# Reshaping a minibinder for a tail completion protein

The target is a tail completion protein, shown here with the sequence: MRASNYTPVDAVKKLHEELDKLFAGKTFSGQGKNKPLNIFDFEFPTDFGNDEDVDTVAAAAPFILVKAAGWSIDKMEEPEMVDMSLIICTYQTPIRNKEEGVRDKKAPAVLDLYNIMQDIGQHFRVYNIFGDYFNVLLPIDCAIQQDDTSPYYFATVQMDVTCPSMSSENNPEIEELI

The starting design was a 65-residue minibinder: SSSKLQFISFSDSKEGKDTFEKFKKLIEISLENGEDGKMSKEDRKEYFKVVLKLIEIFDEQSRAR

Predicted complex (target, then binder):
Amino acid sequence: MRASNYTPVDAVKKLHEELDKLFAGKTFSGQGKNKPLNIFDFEFPTDFGNDEDVDTVAAAAPFILVKAAGWSIDKMEEPEMVDMSLIICTYQTPIRNKEEGVRDKKAPAVLDLYNIMQDIGQHFRVYNIFGDYFNVLLPIDCAIQQDDTSPYYFATVQMDVTCPSMSSENNPEIEELI
Amino acid sequence: SSSKLQFISFSDSKEGKDTFEKFKKLIEISLENGEDGKMSKEDRKEYFKVVLKLIEIFDEQSRAR
């Protein structure tokens, strides 16, 4: 009998909580100002900001979208594997001041993008267990969108996560490890 | 095993290239008109859908390996 707390849904929810802790009290480049990081599960919310507004992605940035992109179910005695995809987005408010037309201002949204991506990778490289049961396997693979998508900047972190597939609450080996 | 960083372009697929071309046109209209609402309601909805589609395409490309 499988423990219901070890599903891909539970893994996403626990990963969300871990990311909340990792970025607690931090802000990153968003529309008009630095904002706390939003974390969305599974899909970008289609009703975010009501569909009558101009650009709800800009309003939602900076964000991480946590997706379970695949789930490998195999033998009862082997760990299940969840293919986790974290999509990171930051937003650079466009500059429109003609008196400063030429500037050496940094691109804080790009720097924030790299920092978020690196913080996630470094965190799970050291602290590979989250939510008590889920284990992040190496390697952790990252990607940067290199096209000019300004004012949006995108990166991903891809992680394989093992979930306990032991189906019985009465499995003494699991109970002893806990 | 070591972590890897890759750099991804929308031009690696026809869907990505076509969607990115739509994005570039719509963002240009958005920036020219600012926030004063000269962009039509229909164009604003298309812009939102195109940006979401780019996110999906980017995610799929990053997982292709």

The site centered on a target strand running from Asp141 to Gln145 and the loop after it, which includes the acidic Asp147 and Asp148. The binder's own strand paired with this stretch, its first helix lay against the loop, and its second helix crossed a broader surface that includes the target's Val57, Lys67, Ile87 and Phe154.

All structures and outcomes here are model predictions, and none has been checked by experiment. Each mutant was compared with the parent sequence, meaning the best design up to that point.

## Leucine 5 to arginine, phenylalanine 7 to leucine, valine 51 to aspartate

Predicted affinity fell sharply with these swaps. Leu5 had rested against the target's Met117, Cys142 and Ala143, whereas arginine found no stable partner. Leu7 kept the target's Gln146 but lost Ile144, and some backbone pairing with Cys142 disappeared. Asp51 still touched the target's Val57, placing a charge against a hydrocarbon side chain. That mismatch and the loosened strand are both plausible causes, but no swap was tested alone.

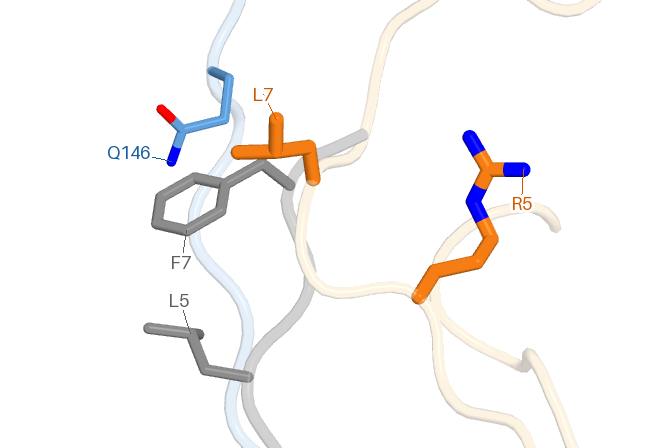
Leucine 5 to arginine and phenylalanine 7 to leucine near the target's Gln146, with old side chains gray, new ones orange and target residues blue. Only one of the repeated predictions is pictured each time, with dashes for its possible hydrogen bonds; the text follows the consensus of the predictions, so the two can differ.

## Isoleucine 27 to arginine

This mutant scored above the parent sequence. Ile27, in the first helix, had simply leaned on the target's Pro151. Arginine formed a salt bridge with Asp148 and hydrogen bonds to Ser150 and the loop's backbone. A long, positive hydrogen-bond donor appears well matched to this acidic loop. The swap was carried forward.

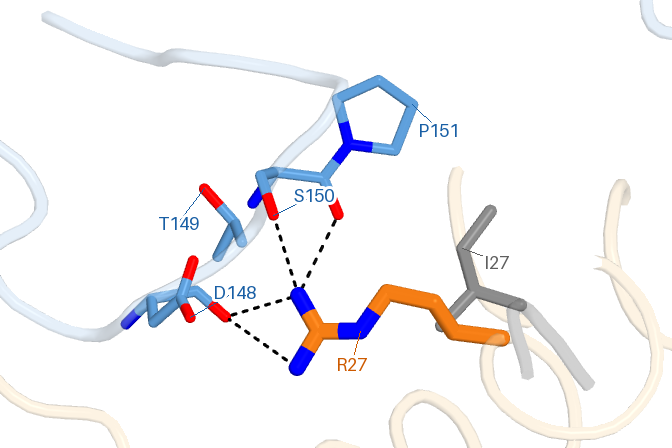
Isoleucine 27 to arginine, with the target's Asp148, Thr149, Ser150 and Pro151.

## Glutamate 28 to serine

Predicted affinity was essentially unchanged. Although next to Arg27 in the first helix, neither glutamate nor serine engaged the target consistently, and Glu28 stayed.

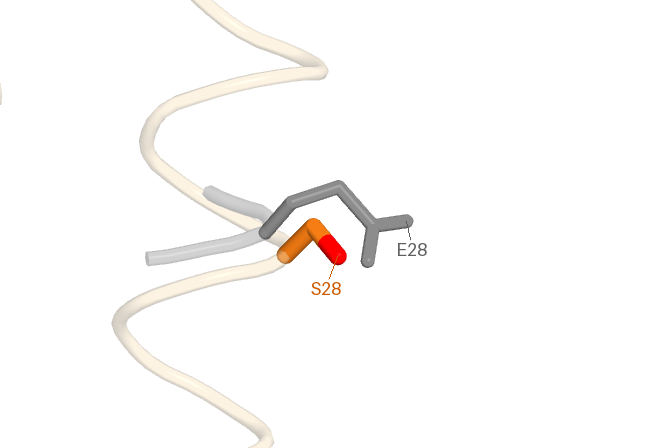
Glutamate 28 to serine, with no target residue near enough to draw.

## Phenylalanine 7 to methionine, arginine 27 to phenylalanine, aspartate 59 to glutamine

The modelled interface deteriorated. Met7 preserved the contacts with the target's Ile144 and Gln146, but Phe27 traded arginine's polar network for contact with Pro151, leaving the binder's Lys24 to pair with Asp148. In the second helix, neutral Gln59 still touched the target's Ile87 but lost aspartate's salt bridge to Lys67 and hydrogen bond to Ser85. The lost charge pairs probably mattered, though their shares cannot be separated.

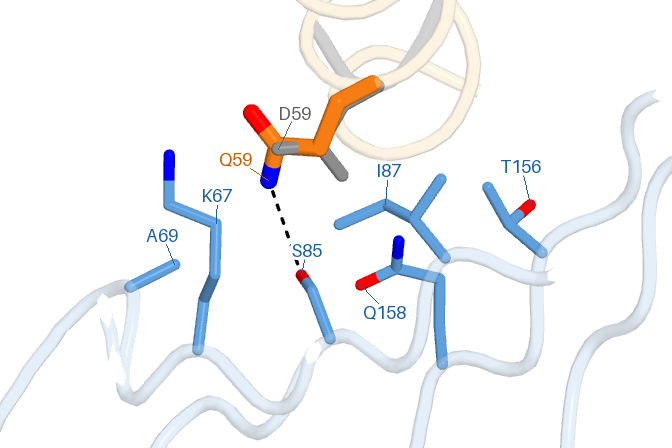
Aspartate 59 to glutamine, with the target's Lys67, Ser85, Ile87 and neighbors.

## Serine 1 to tyrosine

The predicted effect was neutral. Serine at the binder's tip had touched the target's Leu138 and Pro139, while the bulkier tyrosine reached only Pro139. The parent sequence was retained.

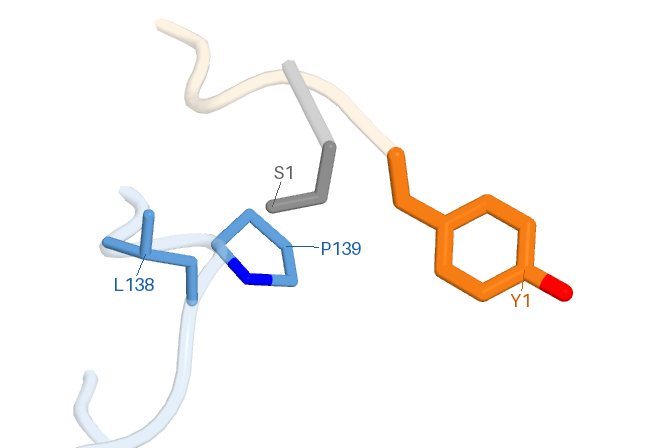
Serine 1 to tyrosine, beside the target's Leu138 and Pro139.

## Glutamine 6 to phenylalanine, serine 9 to asparagine, phenylalanine 48 to leucine

Together, these swaps raised predicted affinity. Phe6 kept the backbone hydrogen bonds to the target's Cys142 and Ile144 and extended its contact from Ala143 to Asp141. Asn9 lay against the target's Asp147, giving up serine's hydrogen bond there and its contact with Gln146. In the second helix, Phe48 had only grazed the target's Asp55, Thr56 and Val57, whereas leucine settled against Thr46 and Thr56.

An aromatic ring covering more of the strand and a smaller side chain fitting the threonines could each have helped, but the credit belongs to the set. All three were carried forward.

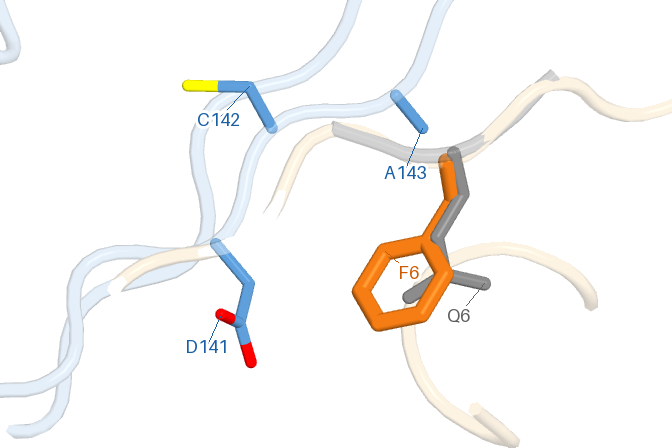
Glutamine 6 to phenylalanine, with the target's Asp141, Cys142 and Ala143.

## Leucine 31 to glutamate

This mutant scored about level with the parent sequence. Leu31, in the first helix, had only brushed the target's Pro94, and glutamate made no lasting contact. Such a marginal touch seems to have been worth little. Leucine remained.

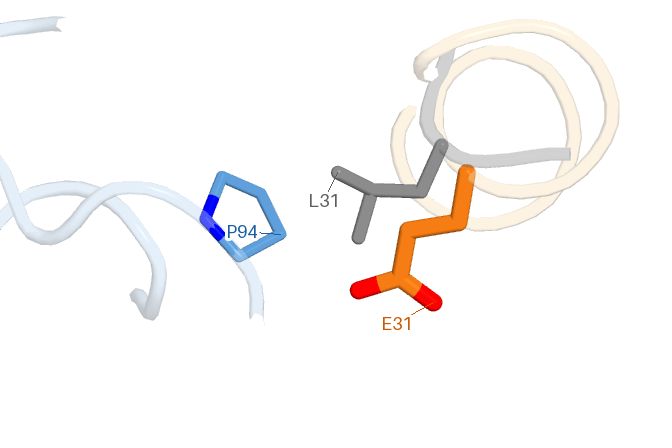
Leucine 31 to glutamate, near the target's Pro94.

## Phenylalanine 7 to threonine, phenylalanine 20 to leucine, asparagine 33 to lysine

The predicted effect of this combination was negative. Thr7 held on to the target's Gln146 but no longer reached Ile144. Leu20, in the first helix, kept the target's Asp147 but lost Asp148, and Arg27 lost its hydrogen bond to that residue's backbone. Loop position 33 made no stable contact in either form, so the two smaller side chains are the likelier culprits.

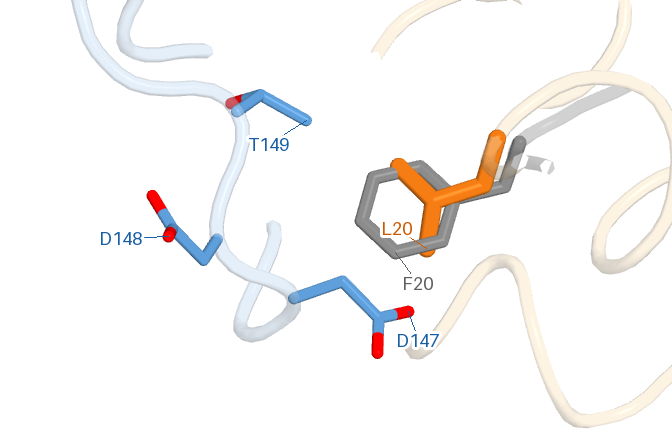
Phenylalanine 20 to leucine, with the target's Asp147, Asp148 and Thr149.

## Asparagine 33 to serine

The modelled interface was neither better nor worse. Serine, like asparagine, had no consistent target partner, which suggests this loop position contributes little. The swap was not kept.

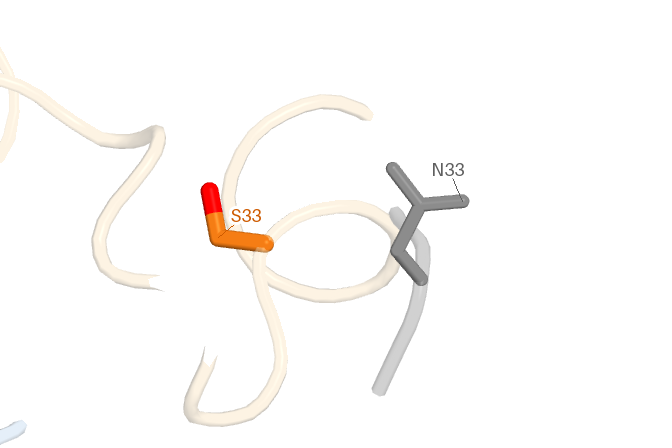
Asparagine 33 to serine, with no target residue within drawing range.

## Phenylalanine 6 to leucine, phenylalanine 10 to histidine, aspartate 59 to tryptophan

The mutant scored below the parent sequence. Leu6 maintained the strand pairing but lost the target's Asp141. His10 gained a hydrogen bond to the target's Gln145 while losing Thr149. Trp59 spread across the target's Lys67, Ala69, Ser85 and Ile87 and still hydrogen-bonded to Ser85, but gave up the Lys67 salt bridge and a hydrogen bond to Gln158.

As with glutamine earlier, removing the charge at position 59 accompanied a setback. That suggests aspartate suits this spot, although other swaps were present both times.

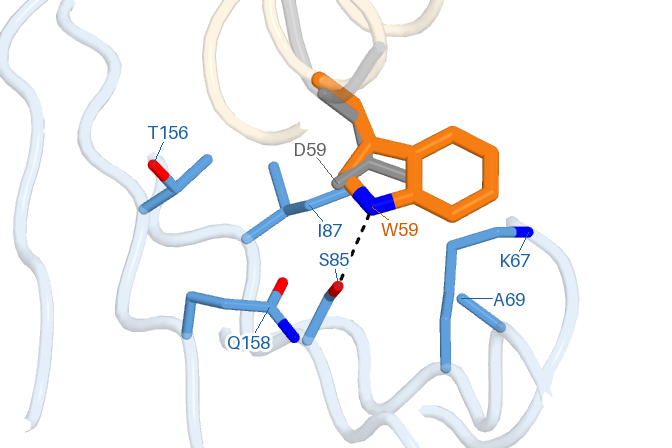
Aspartate 59 to tryptophan, with the target's Lys67, Ala69, Ser85, Ile87, Thr156 and Gln158.

## Lysine 4 to arginine

Predicted affinity held steady. At the start of the binder's strand, arginine added a salt bridge to the target's Asp141, contact with Pro139 and backbone pairing with Ile140. However, the binder's Ser3 let go of Ile140, and Leu5 lost Ala143. The gains and losses may have cancelled, and Lys4 stayed.

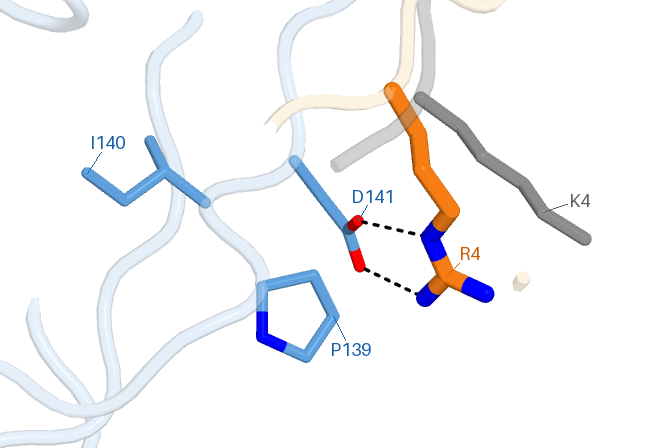
Lysine 4 to arginine, with the target's Pro139, Ile140 and Asp141.

## Lysine 4 to arginine, leucine 5 to phenylalanine, phenylalanine 10 to leucine

This trio scored much the same as the parent sequence. Arg4 again paired with the target's Asp141 while Ser3 released Ile140. Phe5 kept the target's Met117 and Cys142, exchanging Ala143 for Tyr114 and Ile144, so there was apparently room for a ring. Leu10 lost the target's Thr149 but gained a backbone hydrogen bond to Gln145. None of these swaps was adopted.

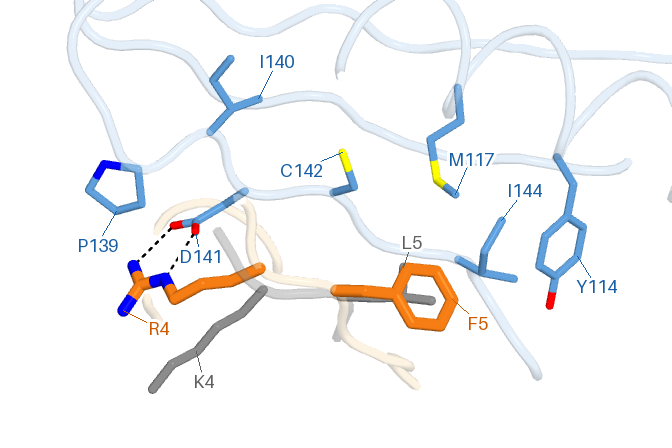
Leucine 5 to phenylalanine and lysine 4 to arginine, with target residues including Tyr114, Met117, Asp141 and Ile144.

## Aspartate 36 to valine

The predicted effect was negligible. Neither side chain at this loop position held a target contact, and the binder's Arg44 merely shifted from the target's Asp55 to Asp53. Asp36 remained.

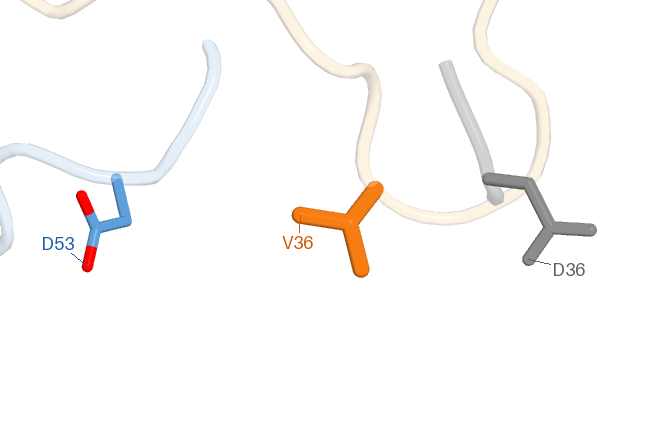
Aspartate 36 to valine, with the target's Asp53.

## Leucine 5 to asparagine, isoleucine 55 to methionine, phenylalanine 58 to isoleucine

Predicted affinity barely moved. Asn5 lost leucine's contacts, though the binder's Phe6 picked up the target's Tyr114 and Met117, perhaps compensating. In the second helix, Met55 kept the target's Phe154 and traded Ile87 for Phe63. Ile58 retained only Gln145 and Phe154 from the wide target patch that phenylalanine had covered. The contacts do not fully explain why this cost so little. The parent sequence stood.

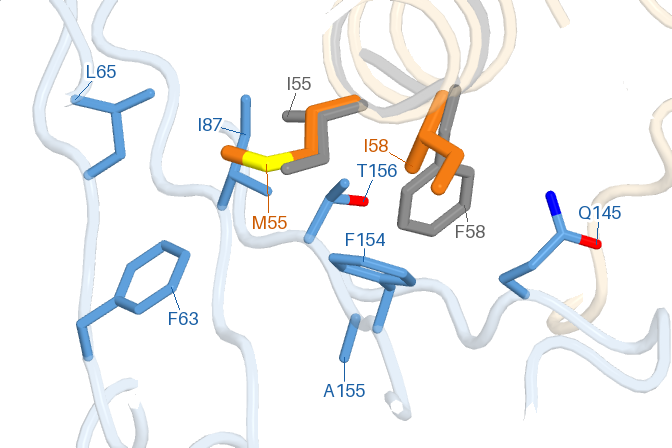
Phenylalanine 58 to isoleucine and isoleucine 55 to methionine, with target residues including Phe63, Ile87, Gln145 and Phe154.

## Phenylalanine 10 to leucine

On its own, this swap left the modelled interface about as good as before. Leu10, just past the binder's strand, lost side-chain contact with the target's Asp147 and Thr149 but formed backbone hydrogen bonds to both Gln145 and Asp147. The binder's Ser11 also bonded to Asp147, and Phe20 took over Thr149, which may have offset the missing ring. Phe10 was retained.

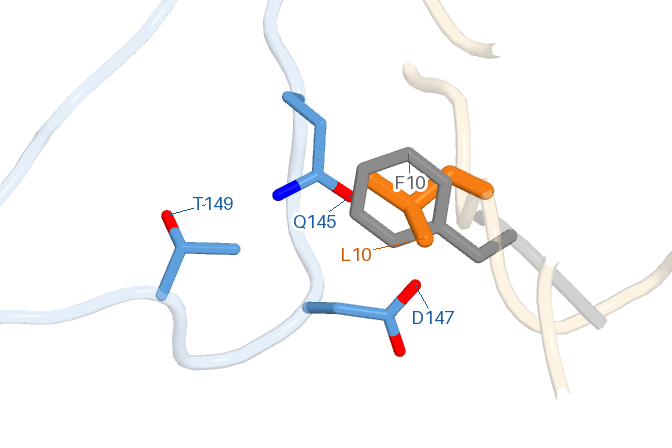
Phenylalanine 10 to leucine, with the target's Gln145, Asp147 and Thr149.

## What this target wants from a binder

The best design combined isoleucine 27 to arginine with glutamine 6 to phenylalanine, serine 9 to asparagine and phenylalanine 48 to leucine. It scored far above the starting design, and its interface was predicted with confidence.

Its sequence: SSSKLFFINFSDSKEGKDTFEKFKKLREISLENGEDGKMSKEDRKEYLKVVLKLIEIFDEQSRAR

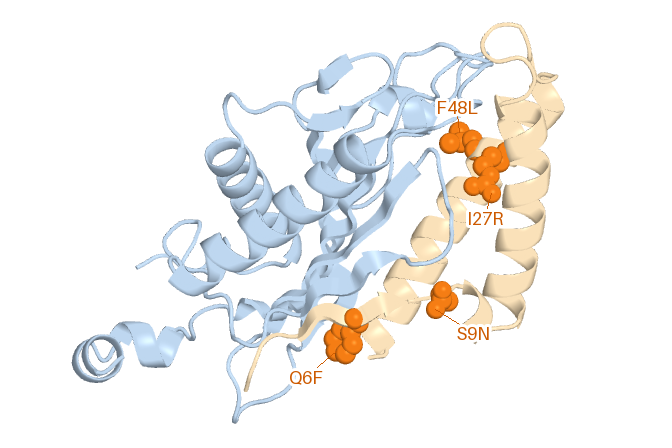
The final complex, with the target pale blue, the binder pale orange and side chains changed from the start as orange spheres.

The predictions favor a binder strand whose positions 4, 6 and 8 pair with the target's backbone from Cys142 to Gln146, followed by a helix that offers arginine at position 27 to the target's Asp148 and Ser150. That arginine was the only swap shown to help by itself. Phe6, Asn9 and Leu48 were favored as a group.

More tentatively, the predictions favor phenylalanines at 7 and 20, a nonpolar residue at 51 against the target's Val57, and aspartate at 59 facing the target's Lys67. Binder positions 55 and 58 cover the target's Phe154 and accepted other hydrophobic side chains in combination, while positions 4, 5 and 10 also allowed some variation.

The swaps to avoid, judging from combined mutants, are those that shrink Phe7 or Phe20, put a charge at 51, or remove the charge at 27 or 59. Those tried at positions 1, 28, 31, 33 and 36, on the fringe of the interface or away from it, brought no predicted gain.